Mutations in a computed minibinder against a YpoC-like domain-containing protein

The target was a YpoC-like domain-containing protein from Bacillaceae, and the binder was a minibinder of 91 residues.

Target sequence: MYGPFPAVKQFPSIAPDSFELMPAFLHEANYYHNKVVYQPWNKANFSECVKLVFDKWRQLKQEIQLFVKERDSNRLQQGLTIGVEYFLECLYWVNEKPVTFKNGLVDPSLEVKPFNLEDRLQFILKRLNGYHSFKQLDELYKELEKQFAIKLVRLKRSN

Starting binder sequence, the first baseline: MEEKFEKDLKKLEELLKKIAPENKKIKELLEKLKENFEKLKKTKDPKERYKIKDRMLRIQFKLYQQVNKYGSAEAIEAKAVLMRMGQEIPK

Predicted structure:
């Protein structure tokens, strides 16, 4: 499969039997460099791709809960980092946009987003090895998934 | 374009020092990226420029893979900078 980057053979690991994923933002990287690629965020794809990322978060969350229980601060930090990255993918793809960091992590133009997202995300980023950051991130996911569902209902009514 | 890439390269270096100051592989990859950027600035032949750009993109992706082993706000930002830099390579 072609792209501006070589094929990725190594993935980050949270635990030996956990979550196997492509590096975050790989679709965007290929898109920005080679415009003839699969686009998870477009109108045809975003609904299913967002659902897939929410499923990946639910799987990752189970591992993070174990790291909290075991007091494994390093794995908790790695897990929450990946969790934030997938949240950013969900966030942008719900808005039918590729992830772009031209205007910071949260682009001001995003219409669909959790309440007070910027401040809440900053709280999480300051404590990527904290239980409270995990709980706050999970709330952001739940709120975004609710907004996603509302968007899908609205799209059906407009048709 | 050269100004944006050069600014982000400095930002990347600052972030990488915070993320993994003793990681020799990251340091090596960053130095190779700087070398290829300097070579690109001096190269006019389109075929050679393409080869240099391809090497720079491969180095940037290898840096991305290395950063991906770390968890921190700085690591997330470094990945964002690396993704942005892929668009900023001078034509």
């Amino acid at each position: 499969m072609y792209g501006p980057f070589p094929a990725v053979k190594q993935f980050p690991s949270i635990a030996p039997d956990s979550f196997e994923l492509m590096p975050a933002f790989l679709h965007e990287a290929n898109y920005y460099h080679n415009k003839v690629v699969y686009q998870p965020w477009n109108k045809a794809n975003f609904s299913e791709c967002v659902k897939l990322v929410f499923d990946k978060w639910r799987q990752l969350k189970q591992e993070i809960q174990l790291f909290v229980k075991e007091r494994d601060s390093n794995r908790l930090q790695q897990g929450l980092t990946i969790g934030v990255e997938y949240f950013l993918e969900c966030l942008y793809w719900v808005n039918e946009k590729p992830v772009t960091f031209k205007n910071g992590l949260v682009d001001p133009s995003l219409e669909v987003k959790p309440f007070n997202l910027e401040d809440r995300l900053q709280f999480i980023l300051k404590r990527l090895n904290g239980y409270h950051s995990f709980k706050q991130l999970d709330e952001l996911y739940k709120e975004l998934e609710k907004q996603f569902a509302i968007k899908l209902v609205r799209l059906k009514r407009s048709n | 374009m050269e100004e944006k890439f050069e600014k982000d390269l400095k930002k990347l270096e600052e972030l990488l020092k915070k993320i993994a100051p003793e990681n020799k592989k990251i340091k090596e990859l960053l130095e190779k990226l700087k070398e290829n950027f300097e070579k690109l600035k001096k190269t006019k032949d389109p075929k050679e420029r393409y080869k240099i750009k391809d090497r720079m993109l491969r180095i940037q992706f290898k840096l991305y893979q290395q950063v991906n082993k770390y968890g921190s706000a700085e690591a997330i930002e470094a990945k964002a900078v690396l993704m942005r830099m892929g668009q900023e390579i001078p034509k």

Both the complex structures and the verdicts on binding came from computed models, not from laboratory measurement.

The first mutant carried glutamine 87 to leucine. Gln87 lies in helix 4 of the binder and, in the baseline, rested against Tyr32 in a helix of the target. With regard to the target, the mutant was predicted to be about as good a binder as the baseline, which was kept. The binder shifted in its modelled position, and Leu87 met the target's His33 instead of Tyr32. Gln87 had made no hydrogen bond in this baseline, so exchanging it for a greasy side chain probably cost little.

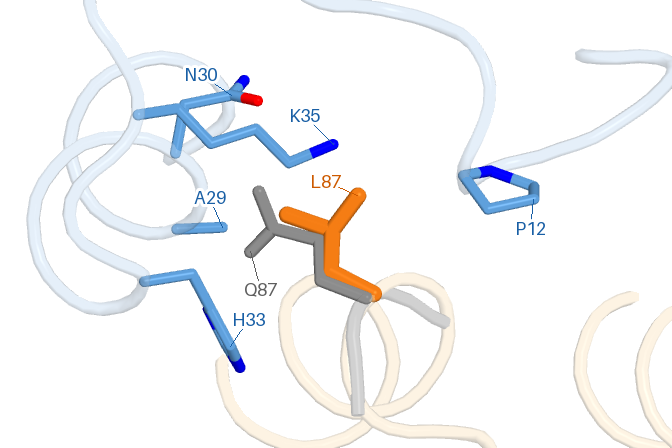
Close-up of glutamine 87 to leucine, with the old side chain in gray, the new one in orange and target residues Pro12, Ala29, Asn30, His33 and Lys35 in blue. The close-ups each come from a single predicted structure, whose polar contacts are dashed; some don't hold up in repeat predictions, and the text doesn't count them.

Serine 72 to glutamate changed the loop between helices 3 and 4 of the binder. The backbone of Ser72 hydrogen-bonded to Thr81, in a target helix. The binder bearing Glu72 was predicted to engage the target less tightly than the baseline did, and the baseline stayed. The new side chain could not be placed with confidence, so no contact can be assigned to it. A likely reason is that a long, charged side chain suits this close-fitting turn poorly.

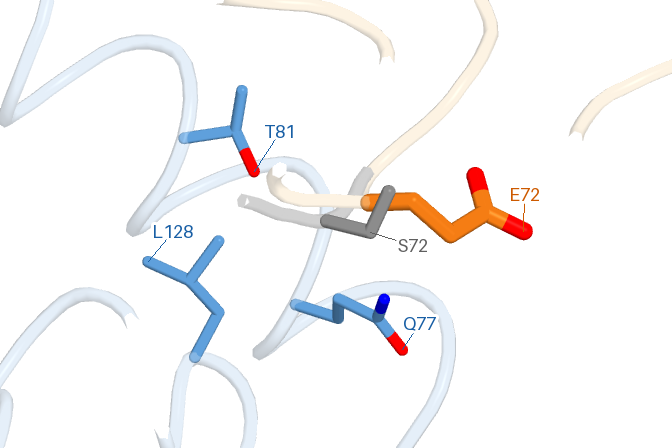
Close-up of serine 72 to glutamate, with target residues Gln77, Thr81 and Leu128.

Alanine 80 to arginine fell in helix 4, where the small Ala80 sat against Phe101 in a target loop. It was through this mutation alone that the binder was modified, and its predicted affinity for the target fell. The mutation was not carried forward. The model gave no dependable placement for Arg80. The arginine is far larger than alanine and charged, and it probably could not be accommodated beside the aromatic Phe101 without disturbance.

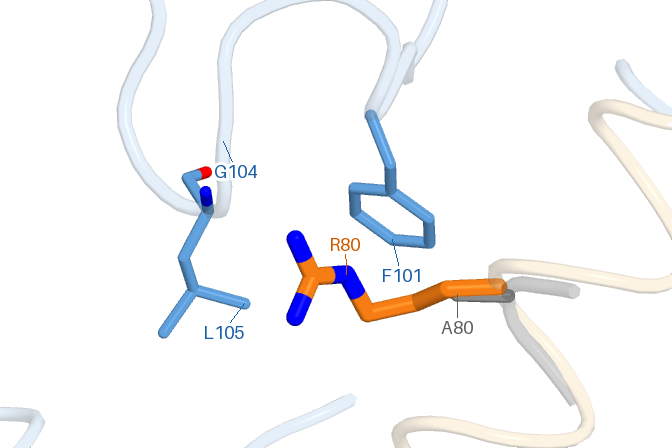
Close-up of alanine 80 to arginine, with target residues Phe101, Gly104 and Leu105.

Methionine 83 to tyrosine was also in helix 4. Met83 touched four target residues: Phe25, Val99 and Phe101 in loops, and Glu28 in a helix. Binding-wise, the mutant was predicted to be impaired, and the baseline was unchanged. The position of Tyr83 was too uncertain for its contacts to be read. One plausible reason is that a flexible methionine adapts to this mixed surface more easily than a rigid aromatic ring.

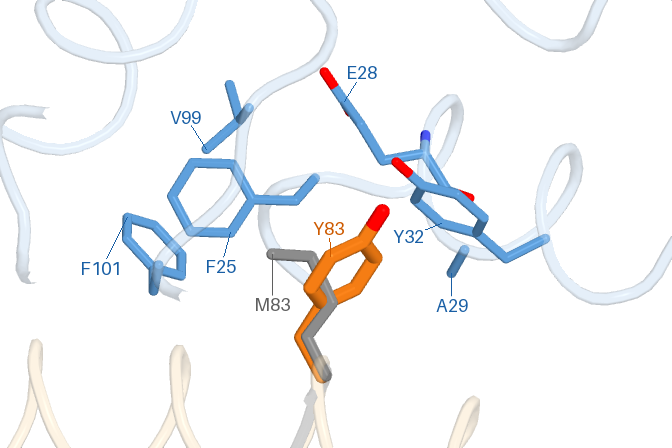
Close-up of methionine 83 to tyrosine, with target residues Phe25, Glu28, Ala29, Tyr32, Val99 and Phe101.

Two mutations came together in the next mutant: arginine 58 to methionine in helix 3 and alanine 80 to asparagine in helix 4. Arg58 had no lasting contact with the target, while Ala80 rested on Phe101. Regarding the target, the double mutant was predicted to be a worse binder than the baseline, which was retained. Neither new side chain was placed reliably. The pair cannot be separated, although the polar asparagine may have been a poor match for the hydrophobic Phe101.

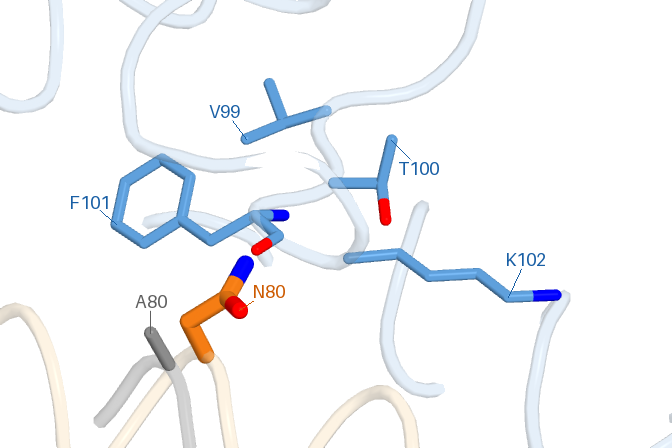
Close-up of alanine 80 to asparagine, with target residues Val99, Thr100, Phe101 and Lys102.

Leucine 57 to lysine changed the beginning of the binder's contact surface on helix 3. Leu57 lay against His33, in a target helix. The binder bearing Lys57 was predicted to engage the target about as tightly as the baseline did, and it did not replace the baseline. The lysine side chain formed a hydrogen bond to the backbone of His33. That polar contact may have offset the loss of leucine's hydrophobic one.

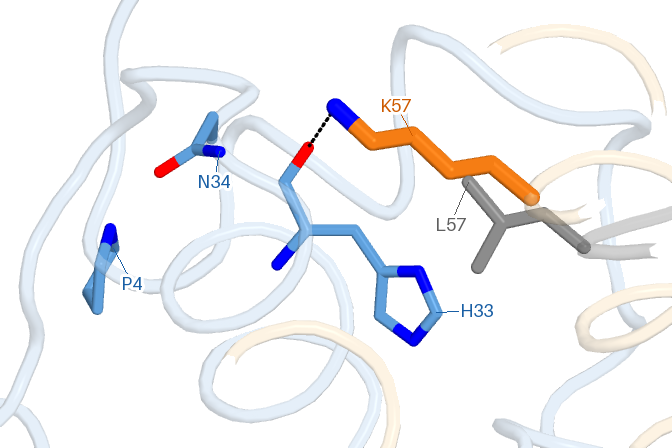
Close-up of leucine 57 to lysine, with target residues Pro4, His33 and Asn34.

A further double mutant combined glutamine 65 to glutamate, in helix 3, with serine 72 to glycine, in the loop. Gln65 had no lasting target contact, and the backbone of Ser72 hydrogen-bonded to Thr81. It was through this pair that the binder was modified, and its predicted affinity for the target rose. The double mutant became the new baseline. Glu65 made only marginal contact with Gln10 and Phe11, in a target loop, while Gly72 kept the backbone hydrogen bond to Thr81. The binder also shifted, bringing Phe61 against Asn30 but losing the backbone hydrogen bond from Gly71 to Gln77. Glycine's lack of a side chain may have eased the turn, but the two mutations were not tested apart.

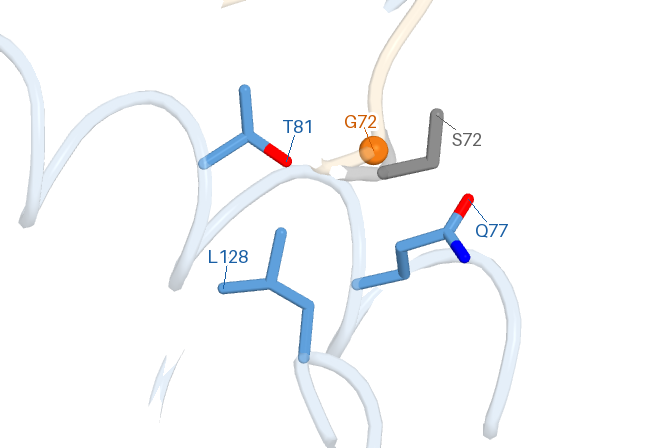
Close-up of serine 72 to glycine, with target residues Gln77, Thr81 and Leu128.

Leucine 57 to lysine was then placed in this new baseline, where Leu57 again touched His33. Binding-wise, the mutant was predicted to be greatly improved, and it became the baseline. Lys57 still lay against His33, now without a hydrogen bond to it, while Gln87 gained hydrogen bonds to both the side chain and the backbone of Thr100, in a target loop. The same mutation had made little difference in the starting design, so its value appears to depend on its surroundings. The direct contact at position 57 does not by itself account for the size of the gain.

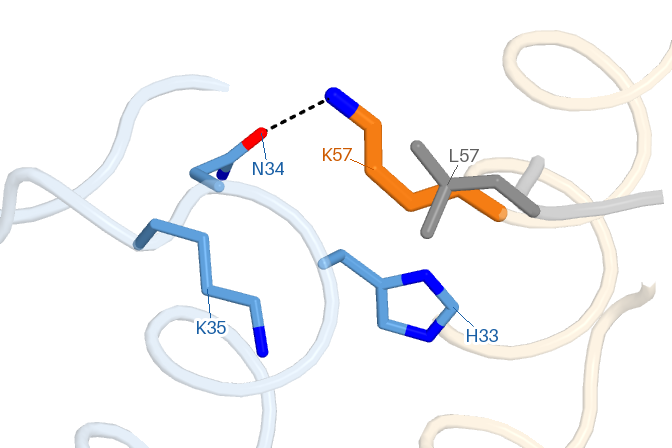
Close-up of leucine 57 to lysine, with target residues His33, Asn34 and Lys35.

Lysine 57 to glutamate and phenylalanine 61 to leucine were introduced together in helix 3. Lys57 touched His33, and Phe61 touched Phe11, Ala29, Asn30 and His33. Regarding the target, the double mutant was predicted to be a far worse binder than the baseline, which was kept. Glu57 still reached His33, but Leu61 lost Asn30. Elsewhere, Asn68 gained Pro23 and Ile76 gained Glu85, while Gln87 lost its hydrogen bonds to Thr100 and Arg84 its contact with Lys102. The reversed charge and the missing aromatic ring may each have contributed; the mutant does not separate them.

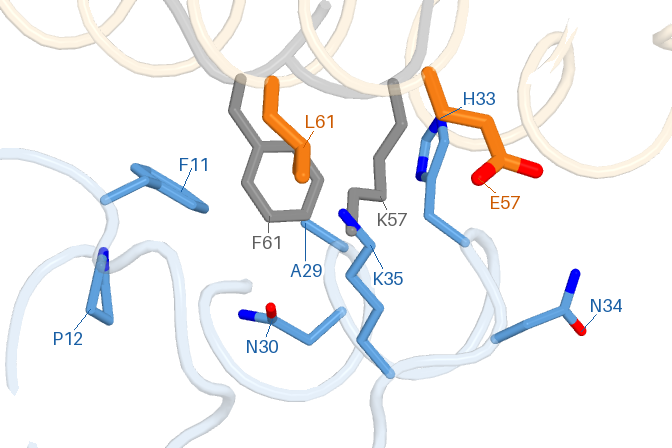
Close-up of phenylalanine 61 to leucine and lysine 57 to glutamate, with target residues Phe11, Pro12, Ala29, Asn30, His33, Asn34 and Lys35.

Glycine 72 to asparagine returned to the loop, where the backbone of Gly72 hydrogen-bonded to Thr81. The binder bearing Asn72 was predicted to engage the target far less tightly than the baseline did, and was set aside. That hydrogen bond survived, and Gly71 gained backbone hydrogen bonds to Gln77 and Thr81. Tyr64 also gained one, from its side chain to the backbone of Ala24. However, the binder shifted, Phe61 lost Ala29 and Asn30, and Lys79 lost Glu85. The added bulk in the turn probably helped to displace the helices.

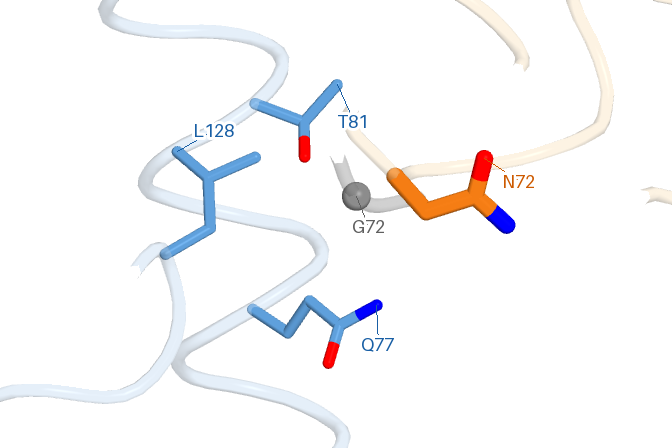
Close-up of glycine 72 to asparagine, with target residues Gln77, Thr81 and Leu128.

Alanine 73 to valine lay at the start of helix 4, where Ala73 touched Leu125 in a target helix. It was through this mutation that the binder was modified, and its predicted affinity for the target fell sharply. The baseline remained in place. Val73 still touched Leu125, and the only contact lost elsewhere was the hydrogen bond from Gln87 to the backbone of Thr100. These contacts explain little of so large a drop; the extra bulk of valine may simply have been too much here.

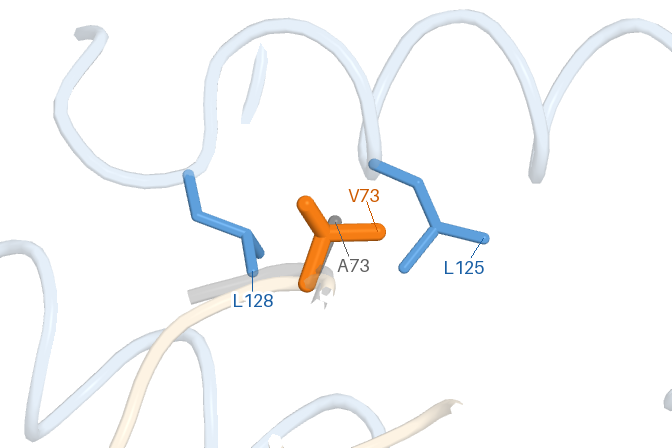
Close-up of alanine 73 to valine, with target residues Leu125 and Leu128.

Glycine 71 to alanine altered the loop residue beside Gly72. Gly71 had only slight contact with Gln77 and Thr81, both in target helices. Binding-wise, the mutant was predicted to be essentially unchanged, and the baseline was not replaced. Ala71 lay more firmly against Gln77 and Thr81 and also reached Gln78. A single methyl group is a small addition, and its extra contacts apparently brought no clear benefit.

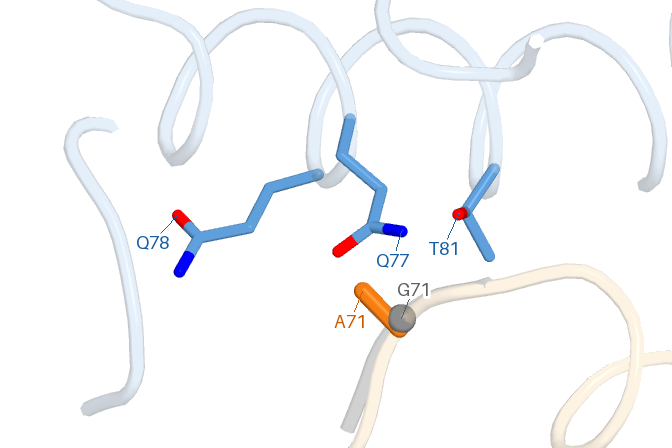
Close-up of glycine 71 to alanine, with target residues Gln77, Gln78 and Thr81.

Phenylalanine 61 to tryptophan tested a larger aromatic side chain in helix 3. Phe61 touched Phe11, Ala29, Asn30 and His33. Regarding the target, the mutant was predicted to be a far worse binder than the baseline, which stayed. Trp61 kept Phe11, Ala29 and Asn30 but lost His33. The site probably has room for the phenylalanine ring but not for the larger one.

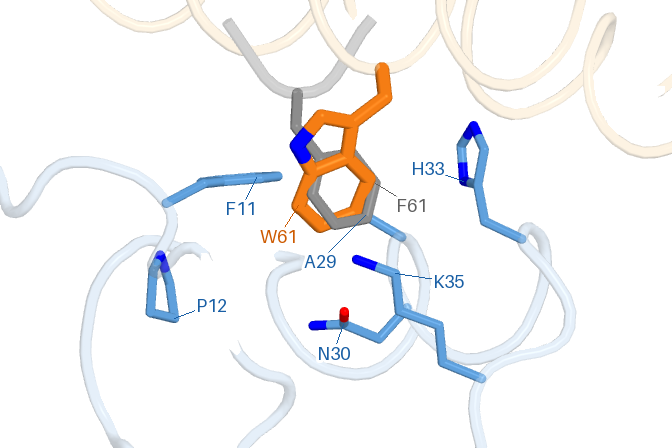
Close-up of phenylalanine 61 to tryptophan, with target residues Phe11, Pro12, Ala29, Asn30, His33 and Lys35.

Alanine 75 to lysine was in helix 4, at a position without a lasting target contact. The binder bearing Lys75 was predicted to engage the target more tightly than the baseline did, and it became the new baseline. Lys75 touched Thr81 and Glu85 and formed a salt bridge with Glu85, a natural pairing of opposite charges. The binder shifted as well: Lys57 hydrogen-bonded to the backbone of His33, and both Lys57 and Phe61 reached Lys35. In exchange, Lys79 lost its packing against Glu85, Met83 lost Phe25 and Arg84 lost Lys102.

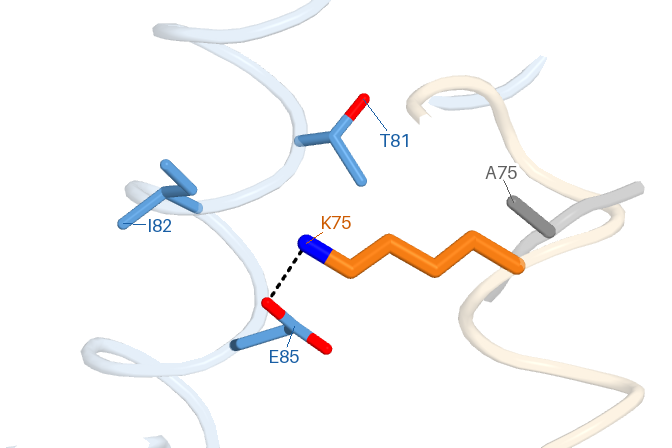
Close-up of alanine 75 to lysine, with target residues Thr81, Ile82 and Glu85.

Asparagine 68 to valine was near the end of helix 3, where Asn68 touched Phe11. It was through this mutation that the binder was modified, and its predicted affinity for the target fell greatly. The mutation was discarded. Val68 had no trustworthy placement, so the contacts do not explain the loss. Valine cannot replace the polar amide of asparagine, which may matter at this position.

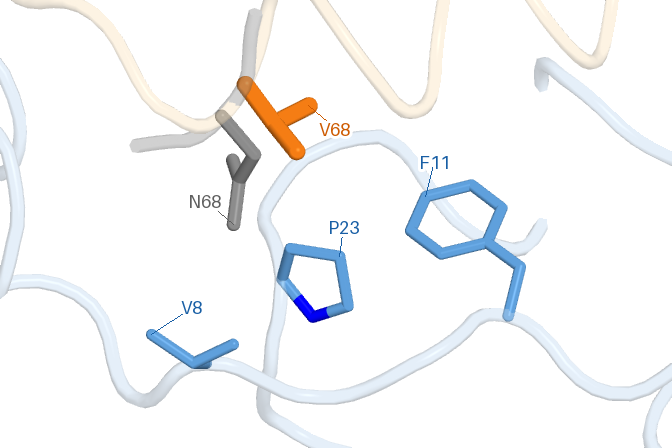
Close-up of asparagine 68 to valine, with target residues Val8, Phe11 and Pro23.

Tyrosine 64 to phenylalanine in helix 3 was combined with alanine 73 to lysine in helix 4. Tyr64 touched Phe11, Ala29 and His33, and Ala73 touched Leu125. Binding-wise, the double mutant was predicted to be severely impaired, and the baseline was retained. Phe64 exchanged His33 for Phe25, while Lys73 still touched Leu125. Lys79 gained Glu85 and Met83 gained Phe25, but Lys57 lost Lys35 and Ile76 lost Phe101. The missing tyrosine hydroxyl and the charge beside Leu125 are both possible causes, which this mutant cannot tell apart.

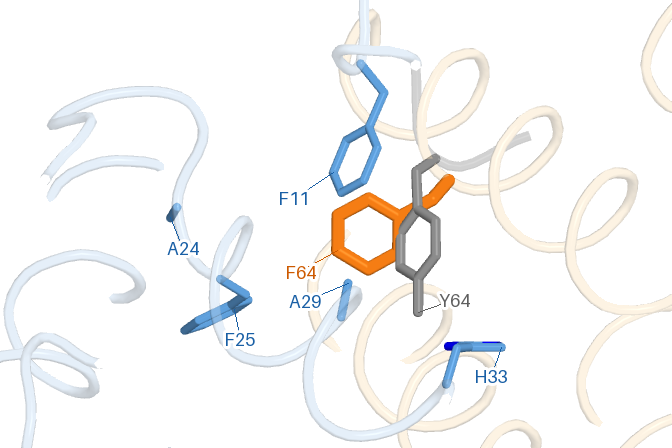
Close-up of tyrosine 64 to phenylalanine, with target residues Phe11, Ala24, Phe25, Ala29 and His33.

Glycine 71 to alanine was also tried in the baseline containing Lys75, where Gly71 again only grazed Gln77 and Thr81. Regarding the target, the mutant was predicted to be about as good a binder as the baseline, which was kept. Ala71 lay against Gln77 and Gln78, but Lys75 lost its packing against Thr81 and Glu85. The gains and losses may have balanced.

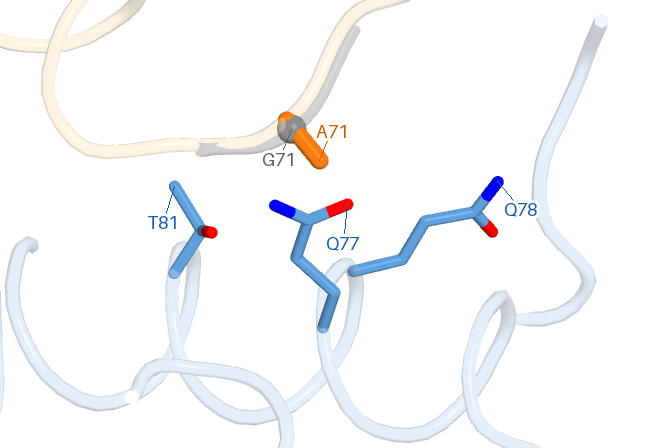
Close-up of glycine 71 to alanine, with target residues Gln77, Gln78 and Thr81.

Glutamine 87 to isoleucine changed helix 4 where Gln87 now touched Tyr32 and hydrogen-bonded to its backbone and to Asn34. The binder bearing Ile87 was predicted to engage the target less tightly than the baseline did, and the baseline stood. Ile87 kept only the contact with Tyr32. Met83 gained Phe25, but Phe61 lost Lys35, Lys75 lost its packing against Glu85 and Ile76 lost Phe101. An aliphatic side chain cannot replace glutamine's hydrogen bonds, a likely reason for the decline.

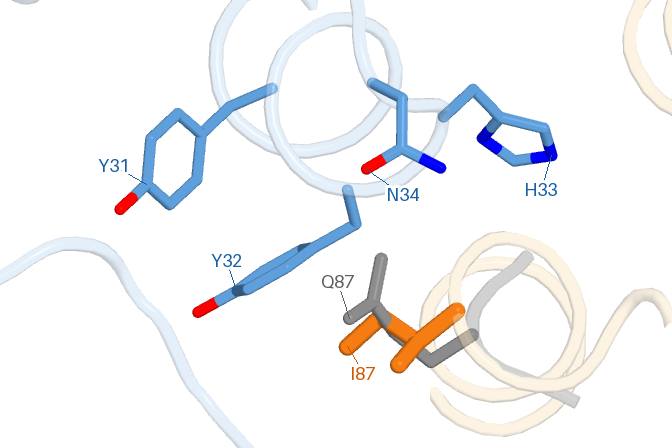
Close-up of glutamine 87 to isoleucine, with target residues Tyr31, Tyr32, His33 and Asn34.

The best design overall was therefore the baseline carrying lysine 57, glutamate 65, glycine 72 and lysine 75. It was predicted to bind far better than the starting design, with a confidently modelled interface.

Final binder sequence: MEEKFEKDLKKLEELLKKIAPENKKIKELLEKLKENFEKLKKTKDPKERYKIKDRMKRIQFKLYEQVNKYGGAEKIEAKAVLMRMGQEIPK

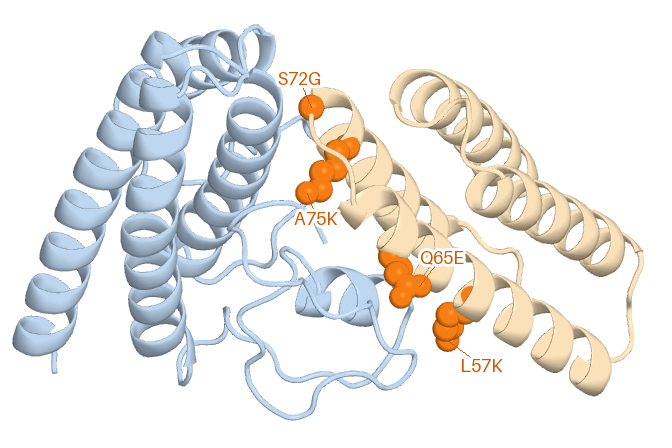
The whole final complex, with the target in pale blue, the binder in pale orange and the side chains that differ from the starting design as orange spheres.

For this target, the predictions favor a binder whose helices 3 and 4 carry the interface, joined by a compact turn. In helix 3, position 61 calls for phenylalanine, set among Phe11, Ala29, Asn30, His33 and Lys35: tryptophan was much worse, and leucine failed alongside another mutation. Lysine is favored at position 57, near His33 and Lys35, though its benefit depended on the rest of the design. Asparagine is preferred to valine at 68. Tyrosine 64 is worth keeping, but its replacement was tested only in a pair. Glutamate 65 arrived with glycine 72, so its own value is unknown.

In the turn, position 72 wants a very small residue: glutamate and asparagine were both unfavorable, while glycine was part of an improved pair. Position 71 tolerated either glycine or alanine. In helix 4, alanine suits position 73 beside Leu125 and position 80 beside Phe101; valine at 73 and arginine at 80 were each predicted to weaken binding. Lysine 75 is favored opposite the acidic Glu85, and methionine is preferred to tyrosine at 83. Glutamine 87 is most useful where it can hydrogen-bond to Tyr32 and Asn34; leucine was tolerated only in the starting design, where those bonds were absent. Ile76 and Lys79 also contact the target in the final model, but neither was varied. The main things to avoid are bulk in the turn or at the alanine contacts, and the loss of well-placed aromatic or polar groups.